# Side-chain swaps in a nanobody against a DUF4286 family protein

The starting design was a nanobody set against a helical face of a DUF4286 family protein from Ignavibacteriota. All structures were computed, and each outcome reflects a prediction model's rating of the interface rather than a measurement.

Target: MIRYNVSVSVPQDLVGEWESWMREKHIADVVATGKFISAQLWRVLEPESADSVQFSVEYTAENLAEYEEYRAKYAPALQADHTTIFGTRVTASRRVLSEIQQW

Starting nanobody, numbered sequentially rather than by an antibody scheme: QVQLQESGGGLVQAGGSLRLSCAASGTIDSNWLLGWYRQAPGKERELVAGILSERLTNYADSVKSRFTISRDNAKNTVYLQMNSLKPEDTAVYYCAARNLGSGFEKYWGQGTQVTVSS

Here is the predicted structure of the unmutated complex.
Amino acid sequence: MIRYNVSVSVPQDLVGEWESWMREKHIADVVATGKFISAQLWRVLEPESADSVQFSVEYTAENLAEYEEYRAKYAPALQADHTTIFGTRVTASRRVLSEIQQW
Amino acid sequence: QVQLQESGGGLVQAGGSLRLSCAASGTIDSNWLLGWYRQAPGKERELVAGILSERLTNYADSVKSRFTISRDNAKNTVYLQMNSLKPEDTAVYYCAARNLGSGFEKYWGQGTQVTVSS
């Protein structure tokens, strides 16, 4: 299993609109590519930030090849959607994780 | 499928104003992400402003506070009000539209020339 993690910092005044758009539109579009078997949206409780709310978006791909196809074929358009709406006011960083073991 | 047509371009003195309009041939509703892009000679096309709703707008740093994007869904039209124009704003301006959740196709207008003289 591959985990694609998007860590997002959202200014307080945009949280409601960003969260609604993610839940109602953007995550559904990412899942609709067929490259991920599941998605989760998490609010980060710790650490806290005075000016922003941190979120973690967790996508699960069956294998690395599925993630790599998403990155090459679909990610540019979907990331452009986010940038067109939110610009640099909402920042994101990304990790790709391979599961070692589950307990 | 949507066709987009820009209007309102032209020649203007530095410090002046222009208002660009972009008419869509089909219905644009709250699922449509709309934007204005520009391309100066010898440069890459760049995002100028984007709009999903009246409360969700975004601007390039170079135009912030001088340009305002707006939309009128009843008229299927998106606007760009350009104030305090500078020679570096000279470019072909393009309207773009994207129906979120309906594939990945982006629709473009033909472009309108804006020329700002010093």

The binder's Leu33, Leu47, Leu52 and Leu56 covered target Thr84, Ile85 and Phe86, while its Asn58 hydrogen-bonded to the neighbouring backbone. Binder Arg55 and Arg98 formed salt bridges with target Glu17 and Asp81, respectively. In CDR3, Phe104 rested on target Tyr74, Ala77 and Leu78. Each candidate was built from and compared with the baseline, the best design up to that point.

## L52H

L52H in CDR2 ranked lower than the baseline. Histidine still touched target Ile85, as leucine had, but its polar ring was probably a poorer partner for that hydrocarbon side chain.

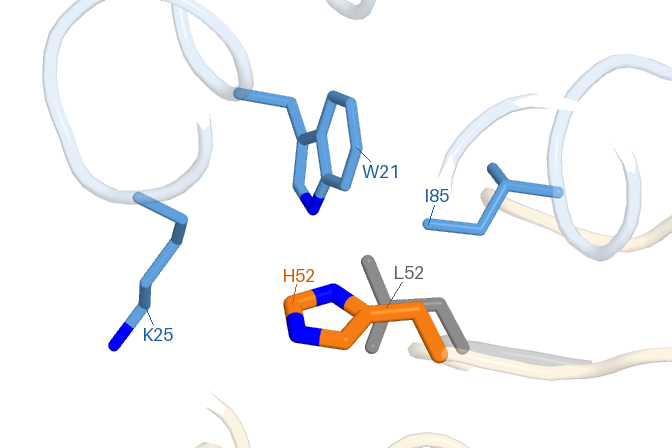
L52H near target Trp21, Lys25 and Ile85, with the old side chain gray, the new one orange and target residues blue. These views use one predicted model apiece and draw its polar contacts as dashes; some don't hold up in repeat predictions, and the text doesn't count them.

## L52V

L52V was inferior by the score. Valine kept the contact with target Ile85, while CDR3 gained contacts with target Lys25 and Asp29 and lost one with Ala77. Since valine is nonpolar but shorter than leucine, reach may have mattered here too.

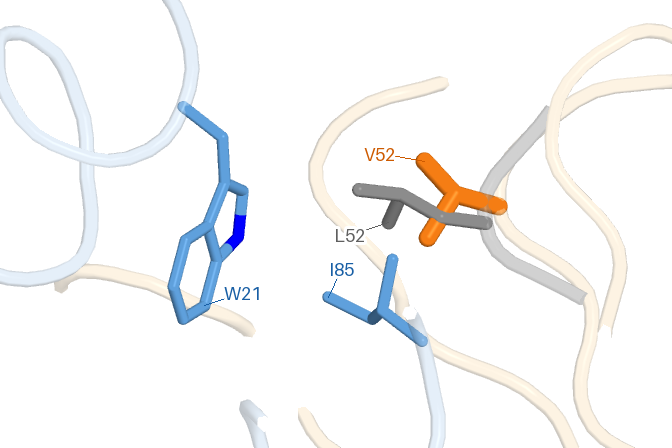
L52V beside target Trp21 and Ile85.

## L33S/G50A

L33S/G50A ranked far lower, and the model could not place the binder reliably. Leu33 in CDR1 had covered target Asp81, Thr84 and Ile85, while Gly50 in CDR2 had grazed Thr84. Serine removed nonpolar surface and alanine added bulk, so either could have been responsible.

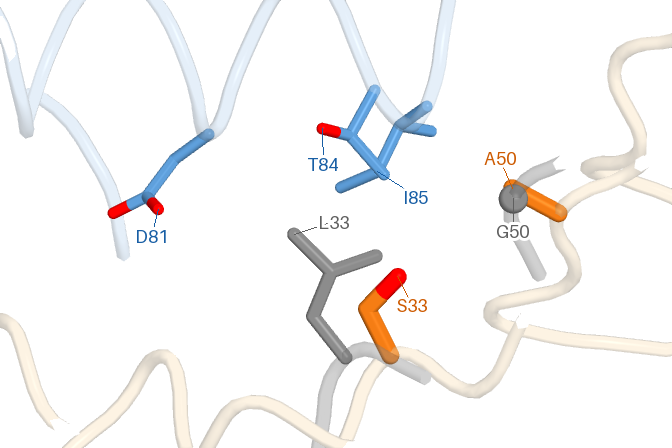
L33S/G50A with target Asp81, Thr84 and Ile85.

## L33I

L33I ranked about level with the baseline and was not kept. Isoleucine, similar to leucine in size and hydrophobicity, covered the same target residues, Asp81, Thr84 and Ile85. The backbone hydrogen bond from binder Gly101 to target Asp29 disappeared without evident cost.

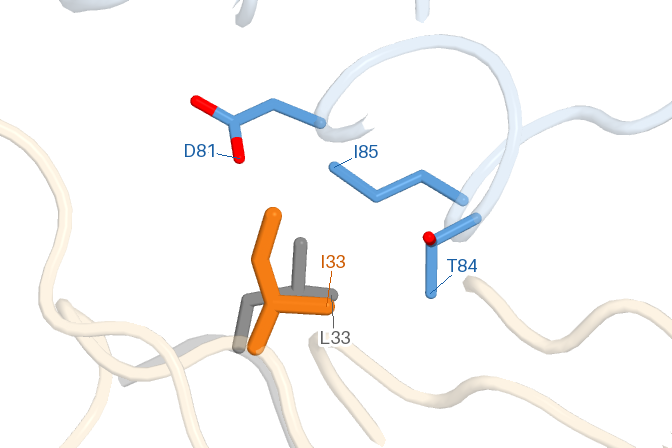
L33I against target Asp81, Thr84 and Ile85.

## R98I/G101K

The CDR3 pair R98I/G101K underperformed severely in silico, leaving no dependable binding geometry. Isoleucine could not reproduce Arg98's salt bridge to target Asp81. Lysine may also have strained the loop where Gly101 had bonded to target Asp29, but the effects were not separated.

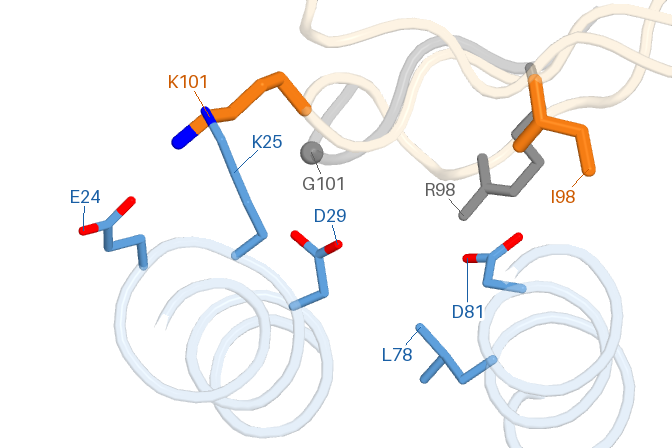
R98I/G101K laid onto the earlier design's pose, near target Lys25, Asp29 and Asp81.

## L100V

The L100V candidate was predicted to bind more weakly. Leu100 in CDR3 had leaned on target Asp81, whereas the shorter valine only brushed Asp29. Binder Asn58 also lost its bond to target Thr84, and binder Phe104 left target Ala77, suggesting a looser fit overall.

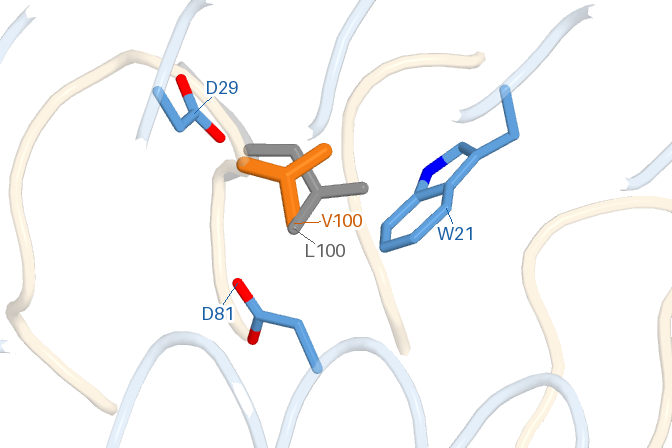
L100V among target Trp21, Asp29 and Asp81.

## L52F/F104Y

L52F/F104Y ranked higher and became the baseline. Binder Phe52 retained target Ile85 and extended its larger ring to Trp21 and Lys25. Binder Tyr104 gave up target Ala77, kept Tyr74 and Leu78, and added packing against Thr33, with its new hydroxyl allowing hydrogen bonds to the backbone of Asp29 and Thr33. Either swap, or both, could have supplied the gain.

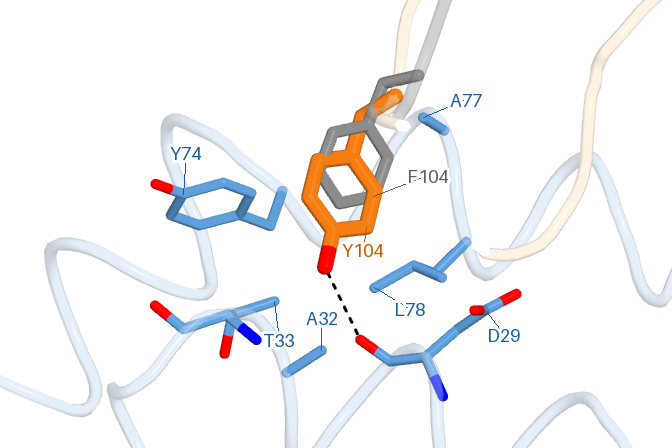
F104Y with target Asp29, Thr33, Tyr74 and Leu78.

## N31W

N31W in CDR1 was far inferior by the score. Asparagine's hydrogen bond to target Lys25 gave way to simple packing, and binder Gly101 lost its bond to target Asp29. The lysine's charged tip probably suited a small hydrogen-bond acceptor better than a bulky ring.

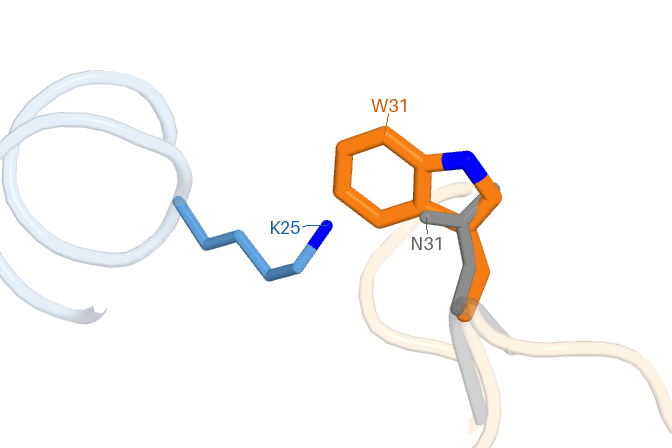
N31W next to target Lys25.

## L100I

L100I left the ranking essentially unchanged and was not adopted. Leucine had touched target Trp21 and Asp81 in this baseline, and isoleucine traded Trp21 for Lys25. Binder Arg98 gained a salt bridge to target Asp29, with no net benefit.

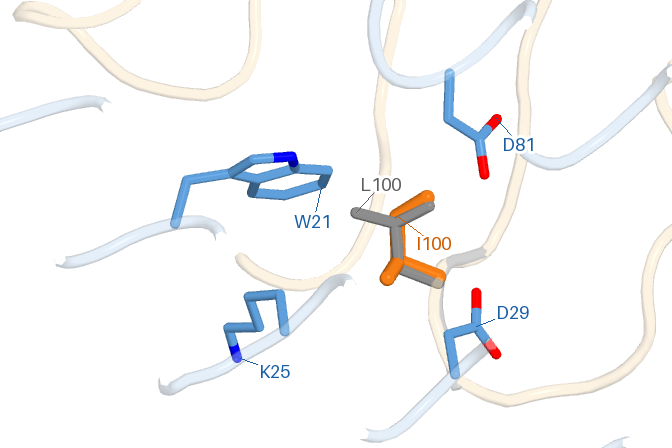
L100I amid target Trp21, Lys25, Asp29 and Asp81.

## G50L/R98G

G50L/R98G ranked far below the baseline, and the binder's placement became uncertain. Removing the Arg98 side chain eliminated its charge pairing with target Asp81, while leucine may have crowded the spot where Gly50 approached target Thr84. Neither could be blamed alone.

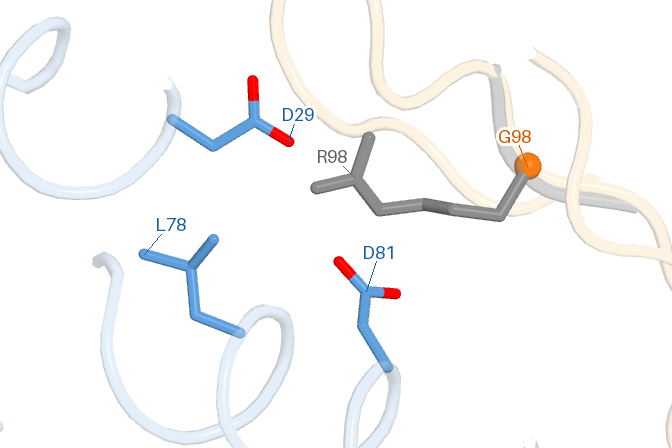
R98G superimposed on the earlier design's pose, with target Asp29, Leu78 and Asp81.

## L33I/L100I

L33I/L100I outperformed the baseline in silico, and both swaps were carried forward. Binder Ile33 preserved the packing on target Asp81, Thr84 and Ile85. Binder Ile100 kept target Trp21 and exchanged Asp81 for Lys25 and Asp29, and Asp29 also gained a salt bridge from binder Arg98. Each swap had been neutral alone, L33I on an earlier baseline, and the contacts did not clearly explain their joint benefit.

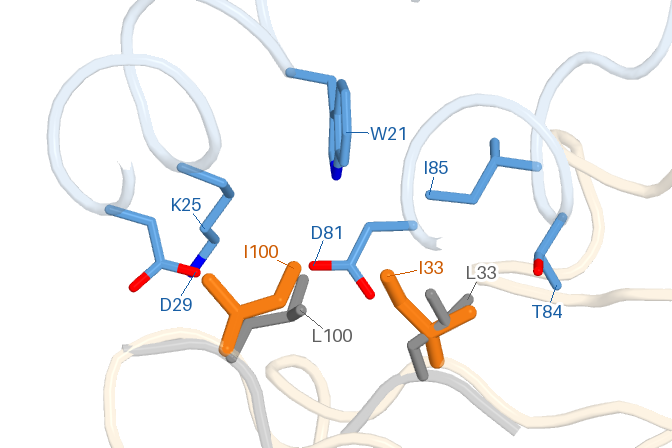
L33I/L100I with target Trp21, Lys25, Asp29, Asp81, Thr84 and Ile85.

## T57G

With T57G in CDR2, predicted binding was much weaker and no trustworthy pose emerged. Thr57 had bonded to target Arg89 through its backbone, which glycine could also do. The cause may instead have been added flexibility between binder Leu56 and Asn58.

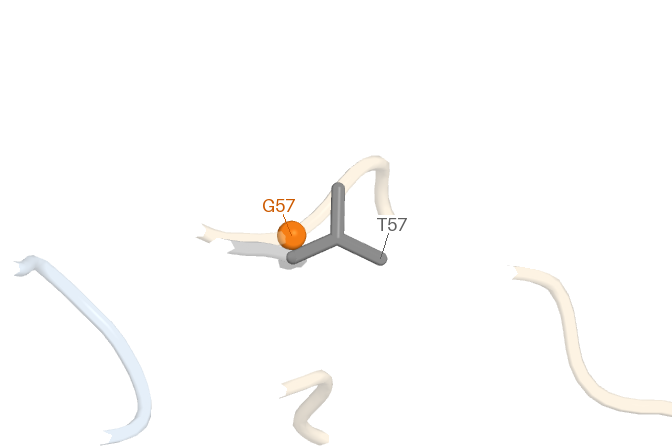
T57G, with no target residue close enough to be drawn.

## G50T

G50T underperformed heavily in silico, and the complex could not be modelled with confidence. Binder Gly50 had only skimmed target Thr84. This single swap suggested that there was little room for a side chain, consistent with the earlier pairs containing alanine or leucine here.

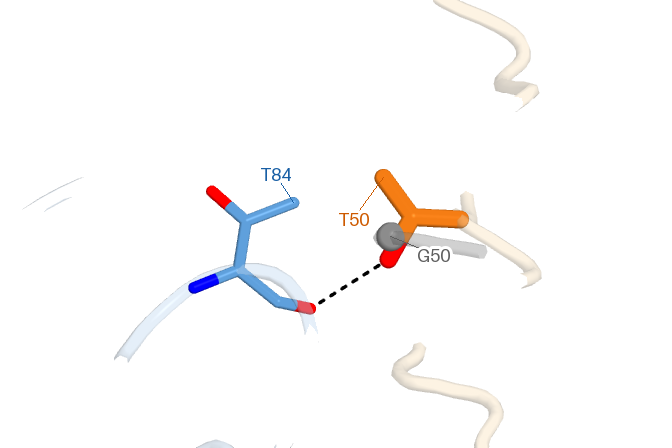
G50T beside target Thr84.

## I33W/F52M

I33W/F52M ranked lower. Binder Trp33 lost target Asp81 but bonded to the Thr84 backbone, while binder Met52 held only target Ile85, giving up Trp21 and Lys25. The nanobody shifted, perhaps to accommodate tryptophan. Its Arg98 reached the backbone of target Ala77 and Ala80, but its Asn31 left target Lys25, and its framework residues Tyr37 and Leu47 left target Thr84.

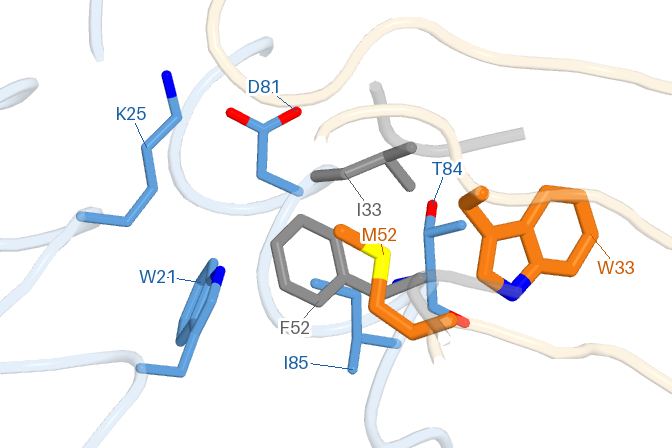
I33W/F52M near target Trp21, Lys25, Asp81, Thr84 and Ile85.

## K106W

The K106W candidate was predicted to bind more tightly and became the baseline. Lys106 in CDR3 had scarcely reached target Ala80. Tryptophan lay along target Ala77, Ala80, Asp81 and Thr84, hydrogen-bonding to Asp81 and the Ala77 backbone. The small alanines probably left room for its broad ring, whose contacts apparently outweighed the loss of backbone bonds from binder Thr57 and Gly101.

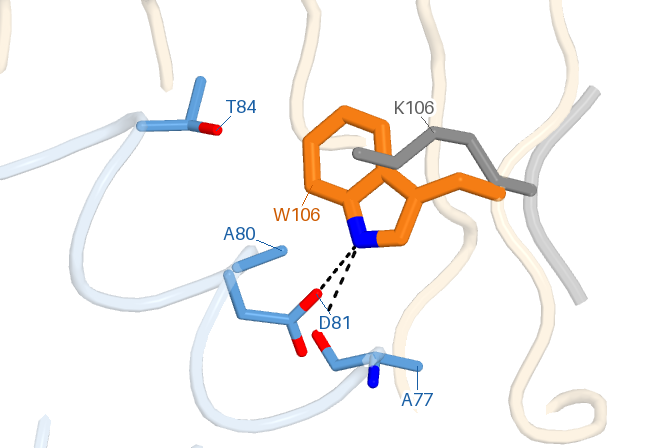
K106W along target Ala77, Ala80, Asp81 and Thr84.

## R55V/L56V

R55V/L56V in CDR2 was inferior by the score. Binder Val55 made no lasting contact where arginine had paired with target Glu17, and binder Val56 kept target Ile85 but lost Glu17 and Phe86. New hydrogen bonds from binder Asn58 and Tyr59 to target Thr88 seemingly could not offset the lost charge and reach.

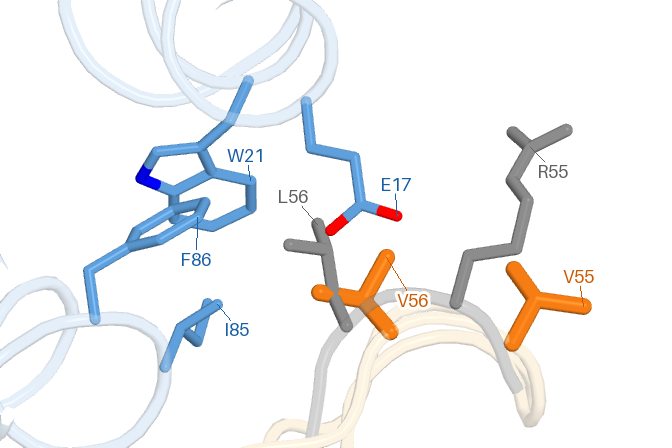
R55V/L56V with target Glu17, Trp21, Ile85 and Phe86.

## I100Q/Y104L

I100Q/Y104L underperformed in silico. Binder Gln100 hydrogen-bonded to target Trp21 and Asp29, against which isoleucine had packed. Binder Leu104 retained target Tyr74 and Leu78 but lost tyrosine's bonds and packing at Asp29 and Thr33. That loss was a plausible cause, although glutamine's polarity may have contributed.

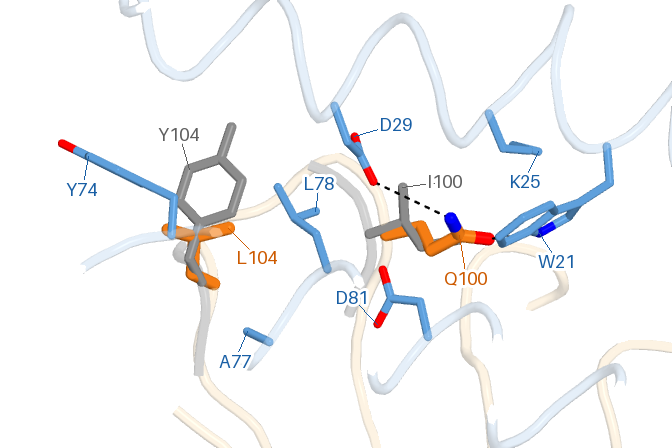
I100Q/Y104L among target Trp21, Asp29, Tyr74 and Leu78.

## T57V/Y104I

T57V/Y104I ranked lower than the baseline. Binder Val57, like threonine, only grazed target Ile85. Binder Ile104 touched target Tyr74 and Ala77 but lost Asp29, Thr33 and Leu78, and binder Arg98 and Ile100 also parted from Asp29. The contacts pointed toward Y104I, though that swap was not tested alone.

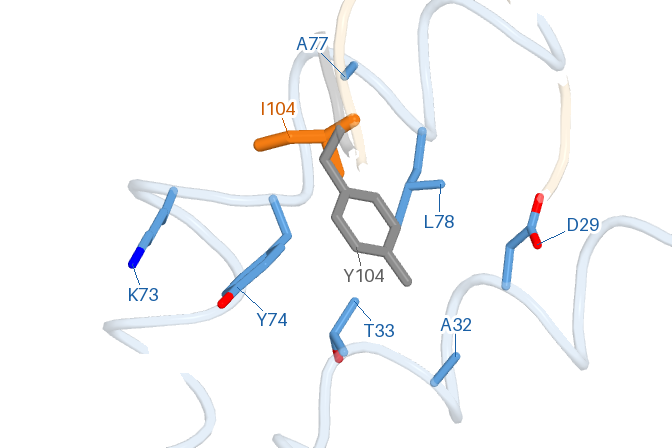
Y104I near target Asp29, Thr33, Tyr74, Ala77 and Leu78.

## The final design and what the target favors

The best design was the K106W candidate, carrying L33I/L52F/L100I/F104Y/K106W. It ranked far higher than the start, with a confidently predicted interface.

Final nanobody: QVQLQESGGGLVQAGGSLRLSCAASGTIDSNWILGWYRQAPGKERELVAGIFSERLTNYADSVKSRFTISRDNAKNTVYLQMNSLKPEDTAVYYCAARNIGSGYEWYWGQGTQVTVSS

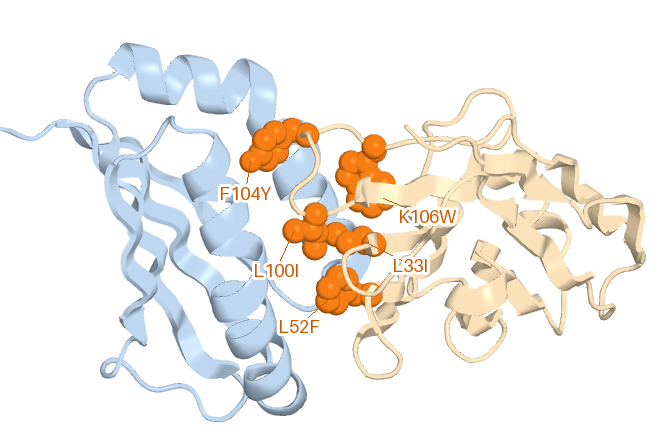
The whole final complex, with the target pale blue, the binder pale orange and side chains that differ from the start as orange spheres.

The predictions favored aromatic side chains laid against the target's helices. The clearest case was binder Trp106 over target Ala77 to Thr84. Binder Phe52, spanning target Trp21, Lys25 and Ile85, was favored jointly with Tyr104, which bonded to target Asp29 and Thr33. Binder positions 33 and 100 suited medium-sized nonpolar residues, best as a pair of isoleucines.

Around these, the predictions favored keeping polar partners for the target's charges: binder Asn31 for Lys25, Arg55 for Glu17, and Arg98 for Asp29 and Asp81. The evidence for both arginines, and for binder Leu56 against target Phe86, came only from paired swaps. The binder changes to avoid were any added bulk at Gly50, glycine at 57, tryptophan at 31, histidine at 52, and shortening to valine at 52 or 100.